How do you cover a greasy patch of protein when charged side chains crowd its edges? That is the problem posed by this site on bacterial SsrA-binding protein, where exposed leucines and valines lie among arginines, lysines and histidines. Burying a nonpolar group is usually favorable, while burying an unpartnered charge is costly.

The target sequence is: MPRPEGRVLVAQNKKARHDYHIGDRVEAGLVLLGTEVKSLRAGRASLTDGFATIDDGEVWLRGVNIPEYKFGTHSHGPTRNRKLLLHRREIAKLEKEVANSGRTLVPLSIYFSDGYAKVEIAVATGKKDWDKRQTIAERDANREAQRALASRNKRGR

The starting design, a 70-residue minibinder, is: MSDEEFRAELFSRVEGFIVSGGNLSEEDAKKLLSMADYYKEYIAKDLDPNDELYILIEQVERYYRYKYED

Nothing here has been measured; all structures and effects are computed predictions. Each variant is built on and compared with the current lead, initially the starting design.

## Variant 1: F11S/I18Y/I55V

The binder's Phe11 grazes target Thr73, its Ile18 rests on target Val31, Leu32 and Leu33, and its Ile55 lies against target Gly34 and Val37. Is F11S/I18Y/I55V predicted to strengthen or weaken binding?

It is predicted to weaken it. No reliable bound arrangement emerges. Two nonpolar contacts are reshaped together, which may spoil the fit, but no single edit can be blamed.

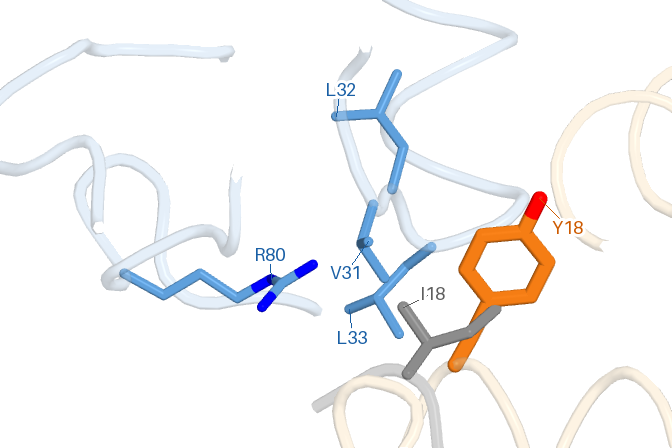
I18Y near target Val31, Leu32 and Leu33, with the old side chain gray, the new one orange and target residues blue, as in all close-ups. In every panel, a dashed line is a polar contact in that particular model; the text follows the consensus of the predictions, so the two can differ.

## Variant 2: F11H/E15D/L56F

Besides Phe11, these edits alter the binder's Glu15, which hydrogen-bonds to target His74, and its Leu56. Both touch target Leu33. Would F11H/E15D/L56F be expected to give you a better binder?

No, a worse one, and its placement becomes uncertain. Aspartate may fall short of the histidine, or phenylalanine may crowd Leu33; the effects cannot be separated.

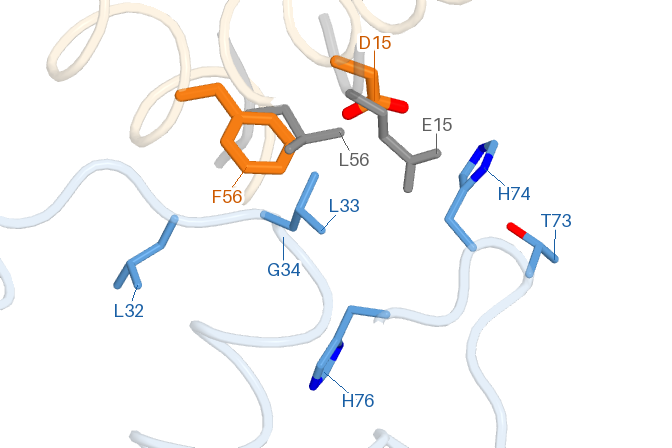
L56F and E15D near target Leu33, His74 and His76.

## Variant 3: R62W

In the binder's third helix, Arg62 lies against target Leu85 and Tyr116 and hydrogen-bonds to the Ala117 backbone, close to the positive Lys118. After R62W, does the modelled binder hold on more or less avidly?

More avidly, it seems. Tryptophan spreads across target Gly29, Leu30, Leu85, Tyr116, Ala117 and Lys118. Broader burial and relief from charge repulsion probably outweigh the lost hydrogen bond. This variant becomes the current lead.

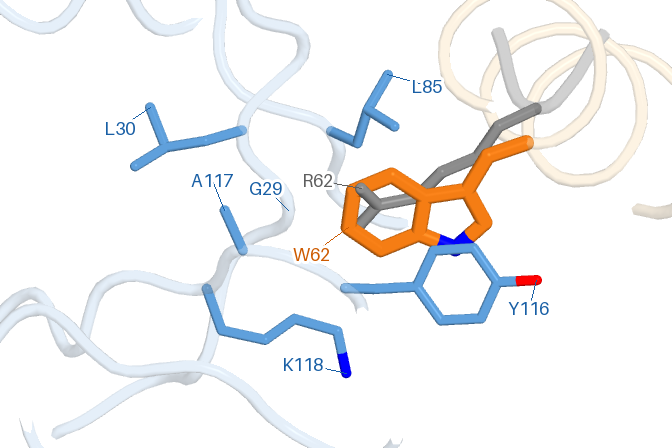
R62W among target Gly29, Leu30, Leu85, Tyr116, Ala117 and Lys118.

## Variant 4: Q59Y

The binder's Gln59 touches target Val31 and Leu32 and hydrogen-bonds to the latter's backbone. Should Q59Y strengthen or weaken predicted binding?

It weakens it greatly, leaving no dependable model of the complex. A rigid tyrosine probably cannot fit where the slender amide reaches the target's main chain.

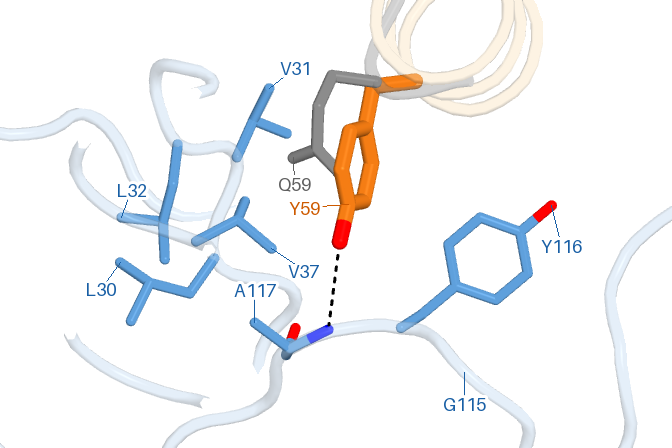
Q59Y beside target Val31, Leu32 and Val37.

## Variant 5: I18T

Ile18, in the binder's first helix, covers target Val31, Leu32 and Leu33. Is I18T expected to be a better binder than the current lead?

No, a much worse one, with no convincing docked position. Threonine keeps isoleucine's branching but is smaller and carries a hydroxyl, which likely suits this greasy stretch poorly.

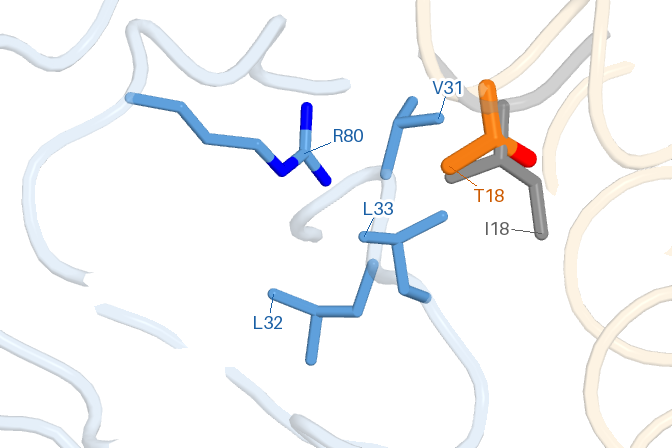
I18T facing target Val31, Leu32 and Leu33.

## Variant 6: G21Y/L56M/Q59K

The binder's Gly21, in a loop, makes a backbone hydrogen bond to target Lys83. Its Leu56 meets target Leu33, and its Gln59 bonds to the target's Leu32 backbone. Is predicted binding more or less avid after G21Y/L56M/Q59K?

Far less avid, and the binder's position is unresolved. Tyrosine could disturb the loop, or lysine could bury a charge, but this variant cannot assign responsibility.

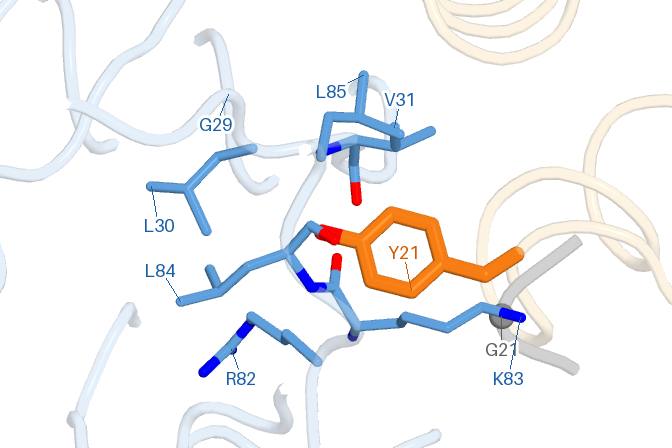
G21Y near target Arg82, Lys83 and Leu84, with the variant overlaid on the current lead's pose.

## Variant 7: V19T/R65I/Y66E

The binder's Val19 touches target Leu33 and His76, its Arg65 hydrogen-bonds to target Tyr116, and its Tyr66 rests on target Leu85 and His87. Does V19T/R65I/Y66E strengthen or weaken computed binding?

It weakens it. Thr19 keeps only Leu33, while Ile65 and Glu66 make no lasting contact. The binder's Phe11 and Glu52 pick up contacts along target Gly72 to His74, apparently too little to offset the combined losses.

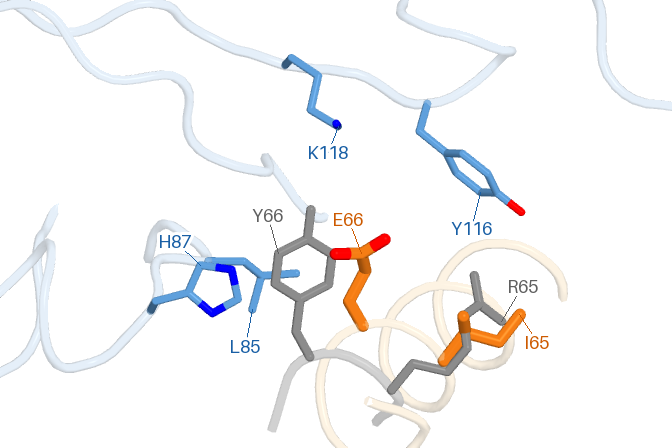
Y66E and R65I near target Leu85, His87, Tyr116 and Lys118.

## Variant 8: L56M

Leu56, in the binder's third helix, touches just target Leu33. Would L56M alone be expected to improve the binder?

Yes, greatly. Methionine still touches only Leu33, but the binder's Glu15 gains a hydrogen bond to target His76, its Glu58 a salt bridge to target Arg3, and its Gln59 a contact with target Val37. Perhaps the flexible, unbranched chain lets both helices settle better. L56M joins R62W in the current lead.

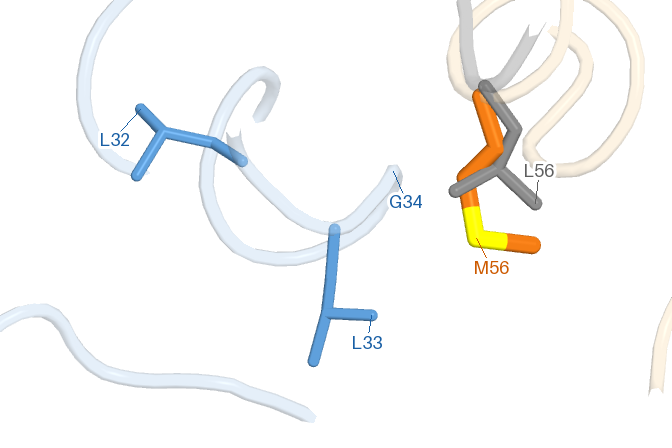
L56M next to target Leu32, Leu33 and Gly34.

## Variant 9: V14L/N50D/E58D

The binder's Val14 has no regular target contact. Its loop residue Asn50 hydrogen-bonds to target Arg41 and, through backbone, to Lys38, while its Glu58 pairs with target Arg3. After V14L/N50D/E58D, is modelled binding more or less avid?

More avid, it seems. Asp50 keeps the Lys38 bond and forms a salt bridge with Arg41. Asp58 retains Arg3 and now touches and hydrogen-bonds to target Tyr116, while Leu14 stays off the interface. Better polar pairing may explain the gain, though no edit is isolated. All three enter the current lead.

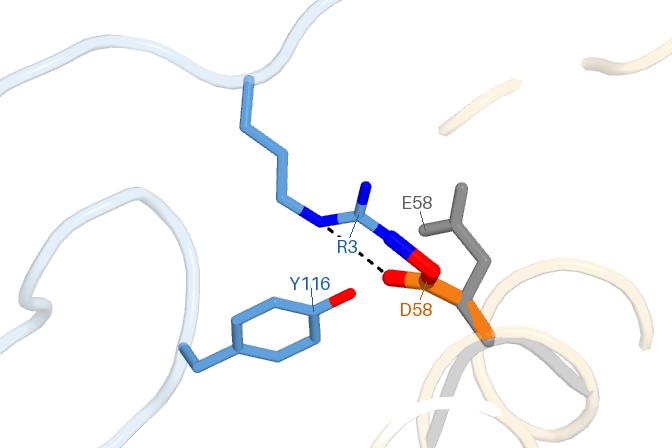
E58D with target Arg3 and Tyr116.

## Variant 10: I18T/M56E/R65Q

The binder's Ile18 and Met56 share target Leu33, and its Arg65 bonds to target Tyr116. Is I18T/M56E/R65Q predicted to tighten or loosen binding?

It is predicted to loosen it sharply. Thr18 keeps its neighbors, and Glu56 even adds a hydrogen bond to the target's Gly34 backbone. However, Gln65 disengages, the binder's Glu15 loses target His76, and its Glu52 leaves Gly34. Polar groups against Leu33 are plausibly costly, consistent with I18T alone.

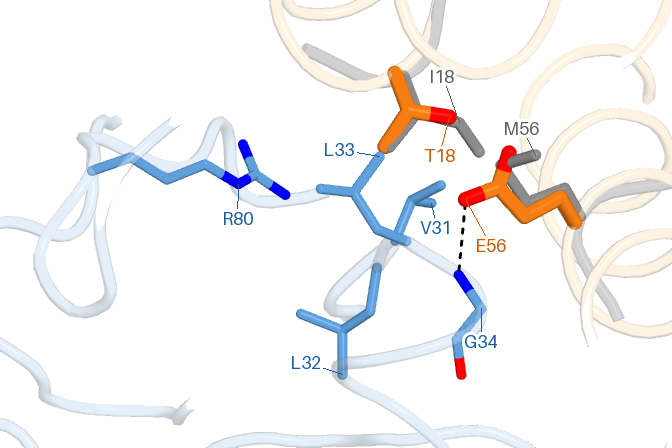
I18T and M56E along target Val31 to Gly34.

## Variant 11: G21Y

The binder's Gly21 reaches target Lys83 through its backbone. Would G21Y by itself be expected to yield a better binder?

No, a far worse one, without a trustworthy binding mode. Glycine may allow a tight turn or close approach that tyrosine cannot. This edit could account for variant 6, leaving the effect of Q59K unknown.

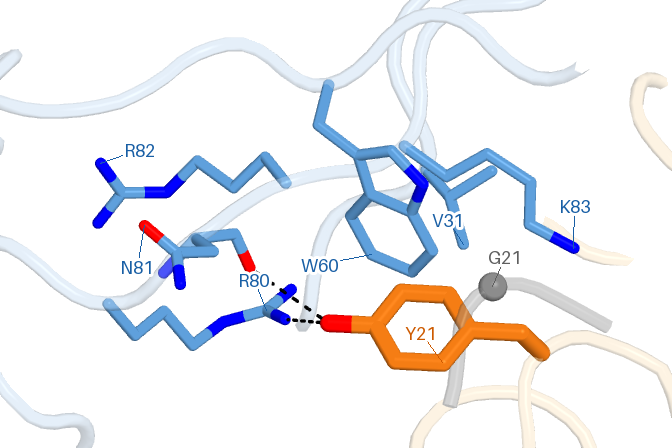
G21Y near target Trp60 and Arg80 to Lys83.

## Variant 12: I55W

The binder's Ile55 now nestles against Gly34, Val37, Lys38 and Arg41 on a target helix. With I55W, is predicted binding more or less avid?

Much less avid. Tryptophan retains only Val37 and Arg41. The binder's Pro49 and Asp50 lose their bonds to Arg41, and its Asp58 loses the hydrogen bond to target Tyr116, despite new bonds to target Lys83 and Leu86 elsewhere. The bulky ring probably wedges the helices apart.

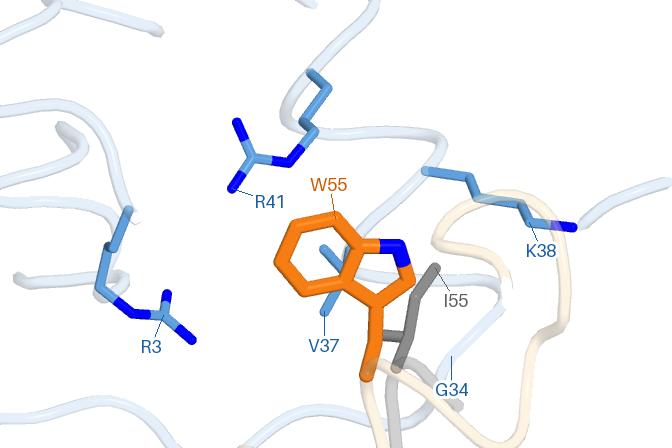
I55W against target Gly34, Val37, Lys38 and Arg41.

## Variant 13: D58N

The binder's Asp58 forms a salt bridge with target Arg3 and a hydrogen bond with target Tyr116. Is D58N predicted to strengthen or weaken binding?

Neither; predicted binding stays about the same, although asparagine loses both bonds and merely brushes Tyr116. These bonds may barely repay the cost of displacing water. The current lead keeps Asp58.

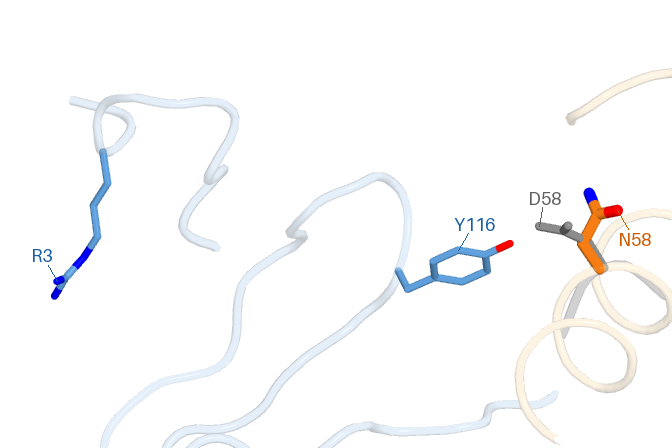
D58N with target Arg3 and Tyr116.

## Variant 14: E52L

The binder's Glu52 lies over target Gly34 and Thr35 and pairs with target Lys70. Would you expect a better binder from E52L?

The prediction is a much worse one, with no credible placement. Leucine cannot balance the lysine's charge, so this salt bridge may matter more than the one to Arg3.

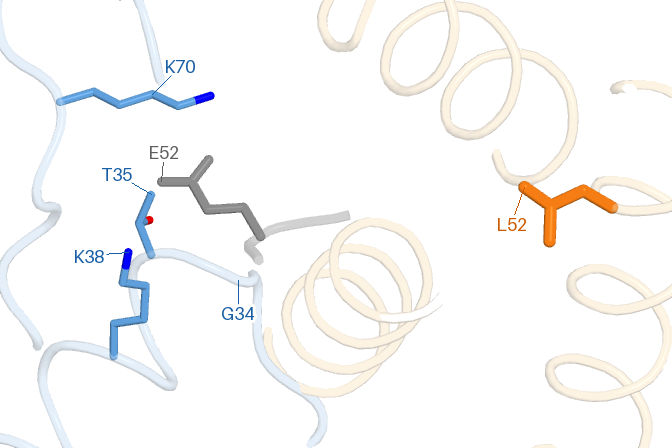
E52L near target Gly34, Thr35 and Lys70, with the variant overlaid on the current lead's pose.

## Variant 15: K67E

The binder's Lys67, paired with target Glu58 in the starting design, now only skims it. Does K67E make modelled binding more or less avid?

Apparently neither. Glutamate glances off target Leu85, and the binder's Tyr63 gains a hydrogen bond to target Lys83. Position 67 seems too peripheral for its charge to matter, and the current lead keeps lysine.

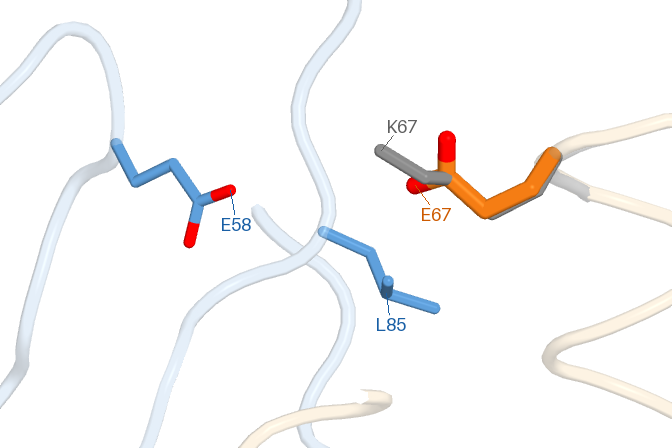
K67E near target Glu58 and Leu85.

## Variant 16: W62G

The binder's Trp62 covers target Gly29, Leu30, Val31, Leu85, Tyr116 and Lys118. Is W62G predicted to strengthen or weaken binding?

It is predicted to weaken it severely. Glycine scarcely reaches Tyr116, and the binder's Asp58 loses that residue too, though its Tyr66 gains a bond to the target's Leu86 backbone. Glycine, like arginine, lacks a positive substitute for the ring's broad packing, and it may also destabilize the helix.

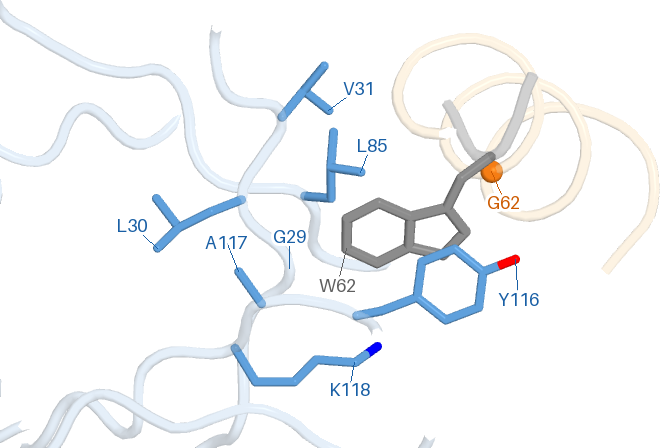
W62G among target Gly29, Leu30, Val31, Leu85, Tyr116 and Lys118.

## What the target wants

The best design is variant 9, carrying V14L/N50D/L56M/E58D/R62W. Its interface is confidently modelled, and its predicted binding is far better than the starting design's.

Its sequence is: MSDEEFRAELFSRLEGFIVSGGNLSEEDAKKLLSMADYYKEYIAKDLDPDDELYIMIDQVEWYYRYKYED

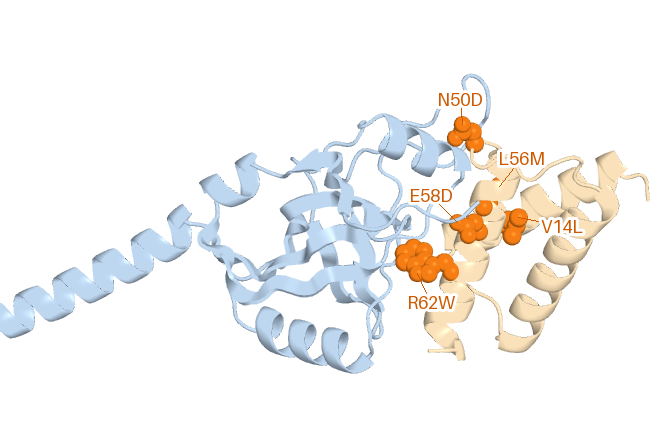
The final complex, with the target pale blue, the binder pale orange and side chains that differ from the start as orange spheres.

The predictions favor a nonpolar center with carefully sized side chains. Binder position 62 wants a large aromatic over target Leu85 and Tyr116. Ile18 and the flexible Met56 suit the stretch around target Leu33, and the compact Ile55 suits the target helix at Gly34 and Val37.

Around this center, they favor keeping the binder's Gly21 and Gln59 for their backbone hydrogen bonds, and its Glu52 opposite target Lys70. The binder's Asp50, Glu15, Val19, Arg65 and Tyr66 also look useful, though each was changed only alongside other edits. Charge at binder positions 58 and 67 appears to matter little.

The predictions argue against bulky rings at binder positions 21, 55 and 59, a polar residue at 18, leucine in place of the acid at 52, and stripping the side chain from 62.